# Edit by edit: a minibinder for a DjlA domain protein

Our target was the co-chaperone DjlA N-terminal domain-containing protein from Hydrogenophaga.

Target sequence: MKAYSVNSPEAAARVLAMAMLADGQYSMTEIRALDRQQAPERLGLSPEAFKAVVDDFCQDLLLAGGGQWTGVVDPAIRDQLMSEVTDRGLQDLILLQCETLMLSDGHLADGEVELLDALSAAWRRPVLV

Starting binder sequence: SEEEEQEVLDELNELAKRSALAFYYLTQFIADLAFYIKPEETYEPLVDFYEKLKAFVEAEEAQ

The predicted pose of the binder on its target:
Amino acid sequence: MKAYSVNSPEAAARVLAMAMLADGQYSMTEIRALDRQQAPERLGLSPEAFKAVVDDFCQDLLLAGGGQWTGVVDPAIRDQLMSEVTDRGLQDLILLQCETLMLSDGHLADGEVELLDALSAAWRRPVLV
Amino acid sequence: SEEEEQEVLDELNELAKRSALAFYYLTQFIADLAFYIKPEETYEPLVDFYEKLKAFVEAEEAQ
């Protein structure tokens, strides 16, 4: 895994990239959700810088995965990436972005359920009230 | 139409199951669609990318 500074925009963007890959396929609904939430700009990244994070993450997964063709991320890698985001404000922002993306079409793949559960358990504040 | 766009994307998803590199290239292209390409201008880039990705996967499998 490429090293990013703790709480850097790049570390946060990589968590969102993990959410993008979570079920191994894409839908037009997901694409529209990414556009609508302006995810790179809200993290303080240019679209180019965000793409660089996605590119590097995909390369790292390919090297770690040993020829698997899915974007399913090993829980150990997931936990490492989440540990790089410790700021509560940043955790809240990324949790919202990931939820918006993964819930965009009303269905969750098993990998998305596992990821959302992990993010929620670690970073969730009470919803509502 | 969004239905026609989803049909092309379904074909892209099938290509991505055949090659991990194809899935990662598709992931990069999805970011382009989300952040750079207006929704009303999505169909032609999808078709163009499909043709490129298909050629890549077929070439990879021929090795």
């Amino acid at each position: 895994m490429k090293a990013y500074s703790v709480n850097s925009p790049e570390a946060a963007a990589r968590v969102l990239a993990m959410a993008m890959l979570a079920d191994g396929q894409y839908s037009m609904t997901e694409i529209r959700a990414l556009d609508r939430q302006q995810a790179p700009e809200r993290l303080g990244l240019s679209p180019e810088a965000f793409k660089a994070v996605v590119d590097d993450f995909c390369q790292d997964l390919l090297l770690a995965g040993g020829g698997q063709w899915t974007g399913v991320v090993d829980p150990a890698i997931r936990d490492q990436l989440m540990s790089e985001v410790t700021d509560r404000g940043l955790q809240d922002l990324i949790l919202l972005q990931c939820e918006t993306l993964m819930l965009s079409d009303g269905h969750l793949a098993d990998g998305e359920v596992e990821l959302l559960d992990a993010l929620s358990a670690a970073w969730r504040r009470p919803v509502l009230v | 139409s969004e239905e026609e766009e989803q049909e092309v994307l379904d074909e892209l998803n099938e290509l991505a199951k055949r090659s991990a590199l194809a899935f990662y290239y598709l992931t990069q292209f999805i970011a382009d669609l989300a952040f750079y390409i207006k929704p009303e201008e999505t169909y032609e880039p999808l078709v163009d990318f499909y043709e490129k990705l298909k050629a890549f996967v077929e070439a990879e499998e021929a090795q």

Every structure and binding effect here was predicted by computation rather than measured.

## Trial 1: A20S and T42R

We begin with A20S in binder helix 2 and T42R in helix 3. The alanine lay against target Gln68 and Trp69; the threonine hydrogen-bonded to target Arg32. Benchmarked against the start, this variant ranked higher for predicted binding and became our baseline. Serine added a hydrogen bond to the target's Trp69 backbone, and arginine formed a salt bridge with target Asp35. Either could explain the gain.

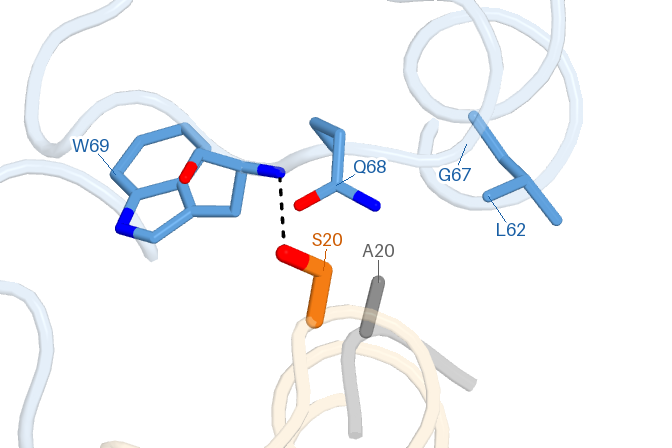
A20S beside target Gln68 and Trp69, with the old side chain gray, the new one orange and target residues blue. The close-ups each come from a single predicted structure, whose polar contacts are dashed; a bond that most other predictions lack is treated as absent in the text.

## Trial 2: K17D and I30W

K17D changed a helix 1 lysine that grazed target Gln25, and I30W a helix 2 isoleucine resting on target Tyr26 and Ile31. For this variant, predicted binding deteriorated sharply. Aspartate remained peripheral, while tryptophan additionally reached target Met20, Glu30 and Leu34. Neighboring binder contacts disappeared, suggesting that the large ring crowded the interface.

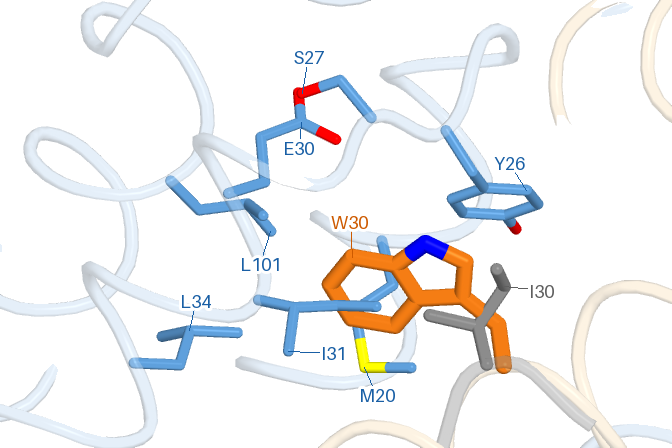
I30W among target Met20, Tyr26, Ile31 and Leu34.

## Trial 3: L9H and A34G

L9H replaced a helix 1 leucine lying across target Tyr26, Ser27 and Met28; A34G replaced a helix 2 alanine touching target Leu34. According to the prediction, the pair made the binder far worse at holding the target. No reliable bound structure emerged, so we can only speculate: histidine is more polar than leucine, and glycine tends to loosen helices.

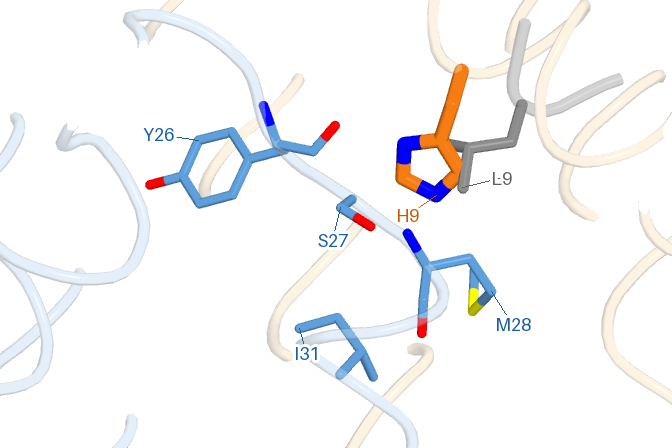
L9H with target Tyr26, Ser27 and Met28.

## Trial 4: S20Y

S20Y replaced the serine bonded to the target's Trp69 backbone. When it was modeled, the complex was essentially unaffected, and serine stayed. Tyrosine lost that bond but leaned on target Leu62 and Trp69. Perhaps the packing compensated, or the bond mattered little.

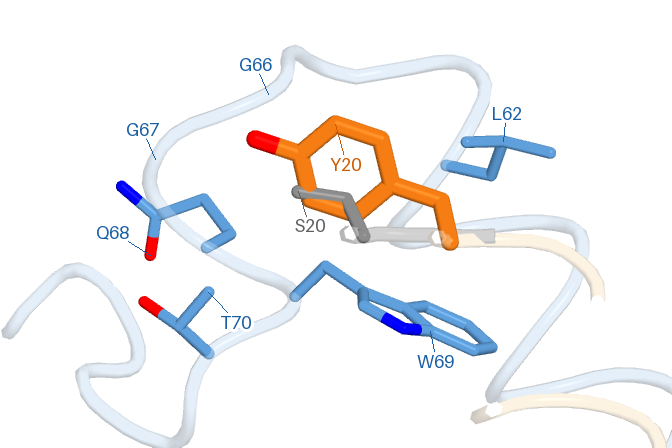
S20Y near target Leu62, Gln68 and Trp69.

## Trial 5: F23M and A34L

F23M removed a helix 2 ring nestled among target Leu21, Gly24, Tyr26 and Trp69, while A34L enlarged the alanine facing target Leu34. After these edits, the binder was predicted to hold on far more loosely than the baseline. Methionine missed target Leu21. The new leucine reached target Ile31, but binder Leu33 and Phe35 lost contacts. Both the missing ring and crowding are plausible causes.

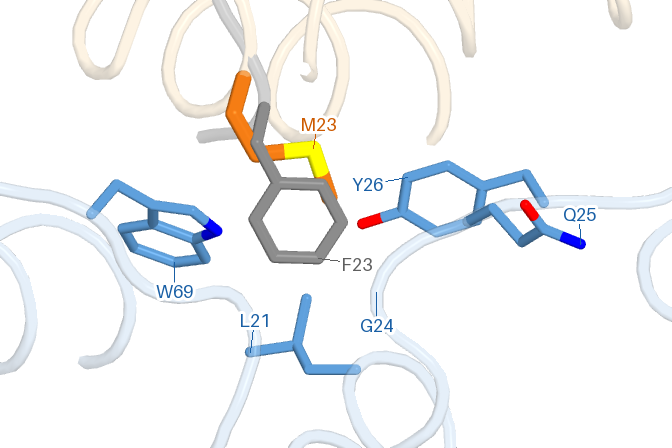
F23M among target Leu21, Gly24, Tyr26 and Trp69.

## Trial 6: E5D and S20P

E5D shortened a helix 1 glutamate touching target Met28, and S20P replaced the serine against target Gln68 and Trp69. The variant ranked about level with the baseline for predicted binding and was not kept. Aspartate still touched target Met28, while proline retained only target Gln68. Again, the serine's hydrogen bond looked dispensable.

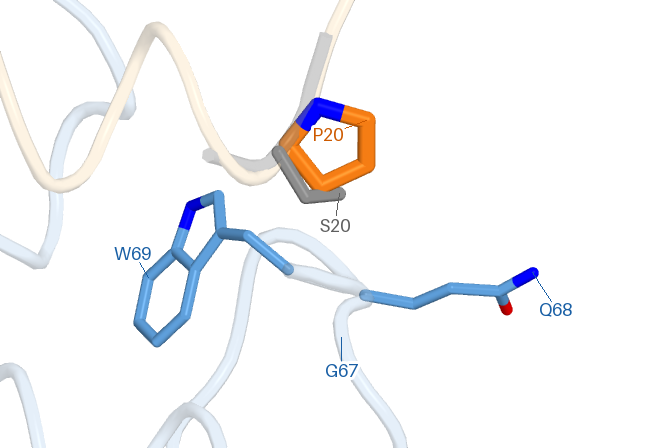
S20P beside target Gly67, Gln68 and Trp69.

## Trial 7: L26V and R42A

L26V trimmed a helix 2 leucine on target Tyr26, and R42A removed the arginine paired with target Asp35. Here, computed binding deteriorated greatly. Valine kept its contact, but alanine merely brushed target Met28. The lost salt bridge is the likelier cause, though the smaller valine may have contributed.

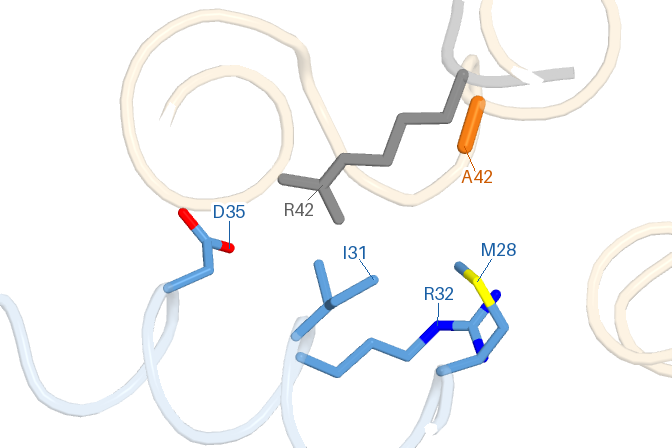
R42A near target Met28, Arg32 and Asp35.

## Trial 8: N13L and F23Y

N13L replaced a helix 1 asparagine hydrogen-bonded to the target's Tyr26 backbone; F23Y added a hydroxyl to the ring touching that same residue. The prediction was that the binder became much worse at holding the target. Leucine, whose side chain cannot hydrogen-bond, made only glancing contact. The new tyrosine bonded to the target's Leu21 backbone but left target Tyr26. Weakening the grip around that residue probably outweighed the new bond.

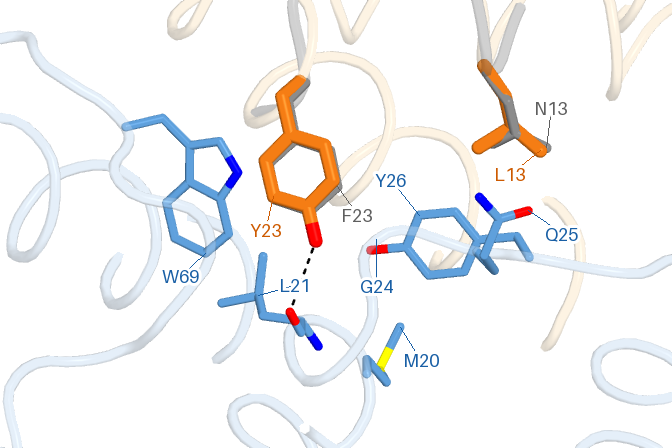
F23Y and N13L around target Leu21, Gln25 and Tyr26.

## Trial 9: F23L and R42M

F23L changed the ring against target Tyr26, and R42M the arginine at target Asp35. When these were modeled, the complex was strongly destabilized. Leucine fell short of target Tyr26, and uncharged methionine settled on target Ile31 with no salt bridge. Either loss could account for the result.

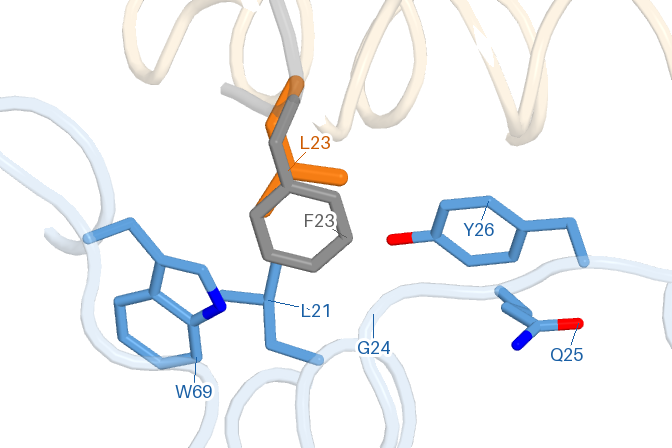
F23L among target Leu21, Tyr26 and Trp69.

## Trial 10: I30V and F35P

Within helix 2, I30V shortened the isoleucine on target Tyr26 and Ile31, and F35P replaced a ring against target Leu34, Pro40 and Phe50. Afterward, the modeled binder held on more loosely than the baseline. Valine kept both partners, but proline only skimmed target Asp35, and binder Asp32 lost its salt bridge to target Lys51. Proline, lacking a backbone amide hydrogen, may have distorted the helix.

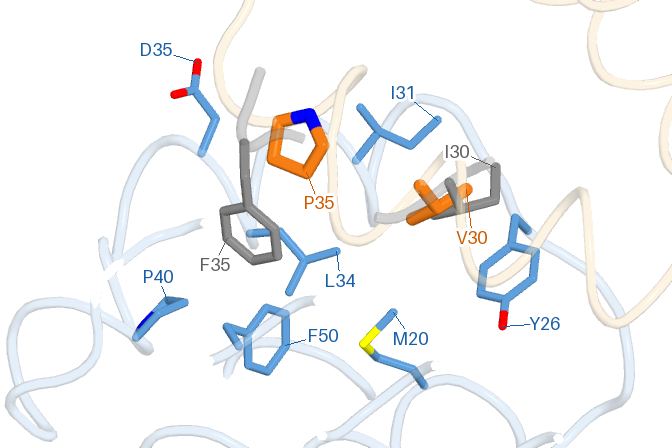
I30V and F35P with target Tyr26, Ile31, Leu34 and Phe50.

## Trial 11: I30V and Y36F

I30V came up again, now with Y36F, which took the hydroxyl off a helix 2 ring lying along target Pro47, Glu48 and Lys51. Against the baseline, this variant ranked higher for predicted binding, and both edits were carried forward. Each new residue kept its predecessor's partners, so the contacts do not explain the gain.

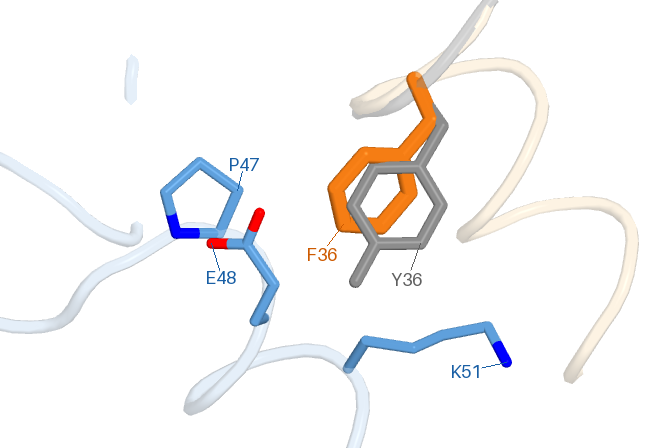
Y36F beside target Pro47, Glu48 and Lys51.

## Trial 12: V30I and L46Y

V30I reverted the valine on target Tyr26 and Ile31, while L46Y replaced a helix 3 leucine touching target Met28. For this pair, expected binding fell steeply. Isoleucine kept the same contacts, tyrosine scarcely reached the target, and binder Gln6 lost its hydrogen bond to the target's Met28 backbone. Since earlier baselines accommodated the isoleucine, suspicion falls on tyrosine's bulk.

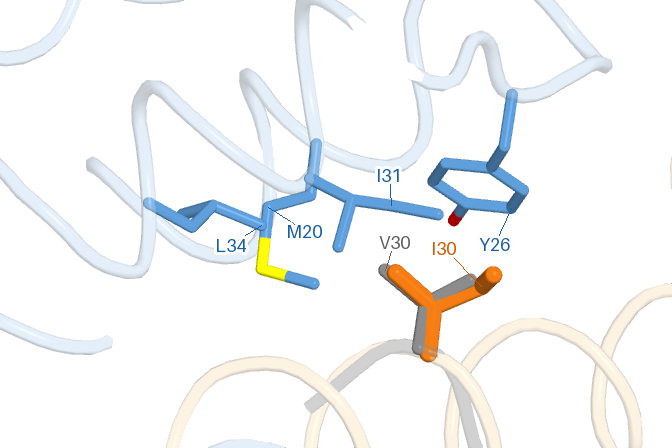
V30I among target Met20, Tyr26, Ile31 and Leu34.

## Trial 13: E5D and A31V

E5D again shortened the glutamate on target Met28, and A31V enlarged a helix 2 alanine touching target Lys51. According to the prediction, the binder became better at holding the target, giving us a new baseline. Aspartate kept its contact, while valine added target Phe50 and Val54. Filling that hydrophobic patch probably helped, although A31V was never tested alone.

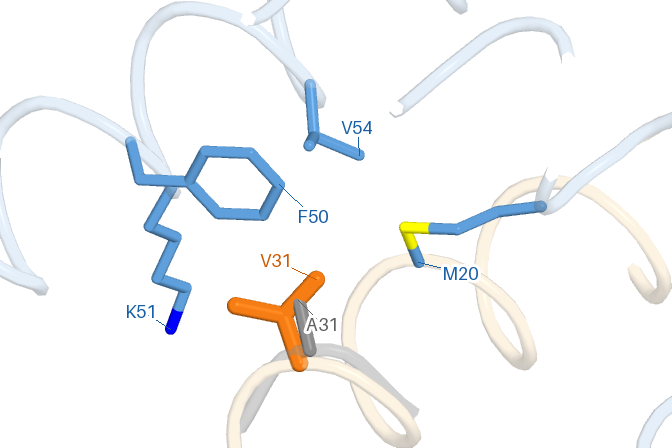
A31V near target Phe50, Lys51 and Val54.

## Trial 14: Y24H and D32E

On helix 2, Y24H replaced a tyrosine against target Cys58, Gln59 and Leu62, and D32E lengthened the aspartate paired with target Lys51. In the model, the complex was about as stable as before, so the baseline stood. Histidine traded target Gln59 for target Leu61 and Trp69, and glutamate preserved the salt bridge. Keeping a ring and a negative charge was apparently enough.

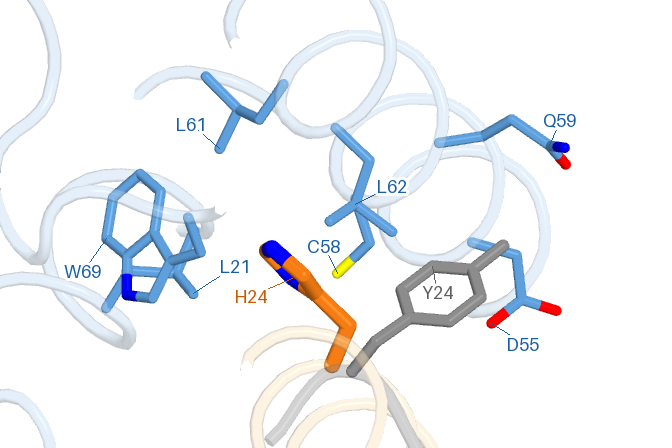
Y24H among target Cys58, Gln59, Leu62 and Trp69.

## Trial 15: T27I and R42I

T27I replaced a helix 2 threonine that hydrogen-bonded to target Tyr26 and touched target Leu21 and Cys58; R42I replaced the partner of target Asp35. After both, the binder's predicted hold was looser than the baseline's. Binder Ile27 lost the hydrogen bond and the cysteine contact, while binder Ile42 met target Met28. Hydrophobic contact seemingly could not repay the lost polar pairings.

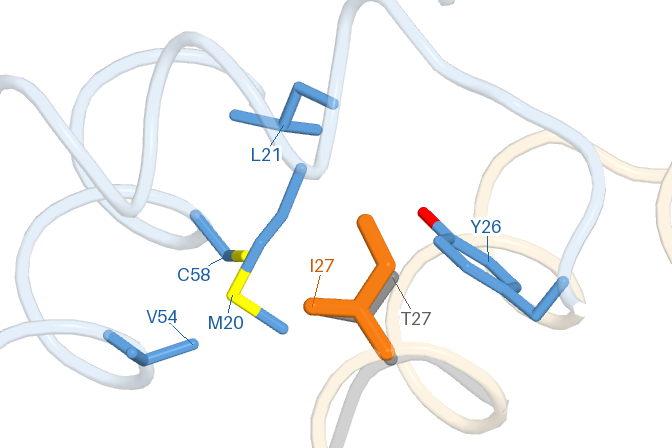
T27I beside target Leu21, Tyr26 and Cys58.

## Trial 16: E2D and F35I

E2D shortened a helix 1 glutamate engaging target Met28 and Arg32. F35I replaced the ring now spanning target Leu34, Asp35, Pro40, Pro47 and Phe50. Compared with the baseline, the variant ranked about equally for predicted binding and was set aside. Aspartate kept the salt bridge to target Arg32, and isoleucine touched only the target prolines, suggesting that the ring's wider reach was optional.

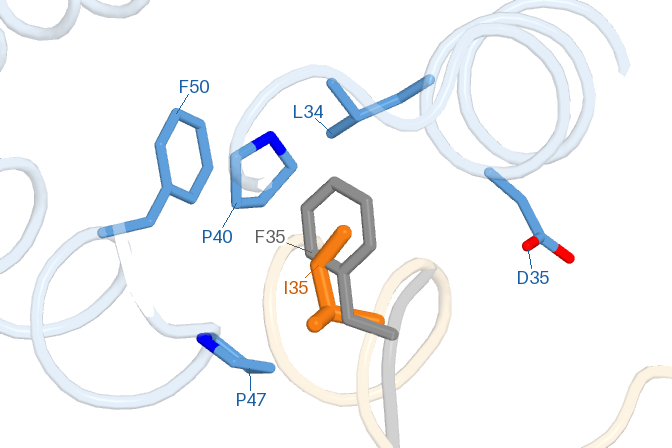
F35I near target Pro40, Pro47 and Phe50.

## Trial 17: F35V

F35V alone changed that same ring between target Leu34 and Pro47. Predicted binding persisted roughly unchanged, and phenylalanine stayed. Valine retained target Pro47 and Phe50, while binder Val31 gained target Met20. A smaller hydrophobic residue seemed sufficient here.

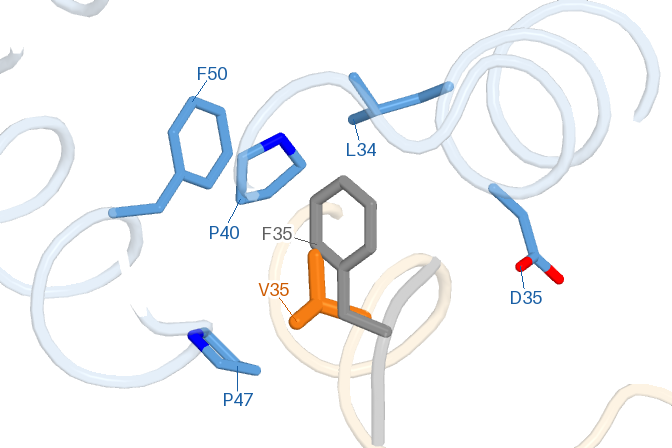
F35V with target Leu34, Pro47 and Phe50.

## Trial 18: Q28L

Q28L replaced a helix 2 glutamine resting against target Asp55. When it was modeled, the complex was stabilized, and the edit was kept. Leucine maintained that contact and added target Val54, while binder Phe23 gained target Gly71. This lone edit earned the credit, probably by extending the hydrophobic packing beside binder Val31.

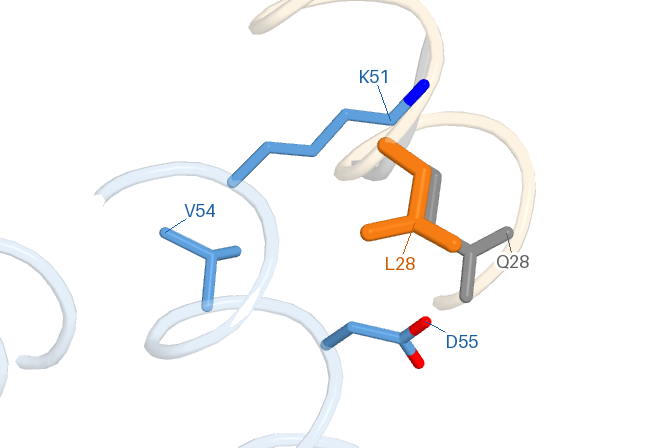
Q28L beside target Lys51, Val54 and Asp55.

## What this target wants from a binder

The best design carried E5D, A20S, Q28L, I30V, A31V, Y36F and T42R, and ranked far above the start for predicted binding.

Final binder sequence: SEEEDQEVLDELNELAKRSSLAFYYLTLFVVDLAFFIKPEERYEPLVDFYEKLKAFVEAEEAQ

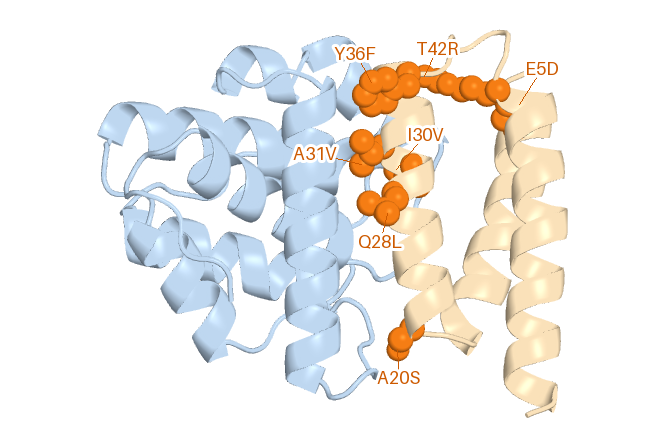
The final complex, with the target pale blue, the binder pale orange and side chains that differ from the start as orange spheres.

So what should we take away, remembering that most edits came in pairs? The predictions favored a largely hydrophobic helix 2, with binder Phe23, Leu26 and Val30 around target Tyr26, binder Leu28 and Val31 over target Val54, and binder Phe36 against target Pro47. From helix 1, binder Leu9 covered target Tyr26 through Met28.

They also favored keeping particular polar partners: binder Asn13 and Thr27 hydrogen-bonding to target Tyr26, and positively charged binder Arg42 opposite target Asp35. Binder positions 20, 24, 32 and 35 allowed some variety.

Variants fared worse in the models when they replaced binder Phe23 or Arg42, added large side chains at binder positions 30, 34 or 46, or introduced binder His9, Gly34 or Pro35. Overall, the predictions favored modest hydrophobic additions near target Val54, with the helices and polar anchors left intact.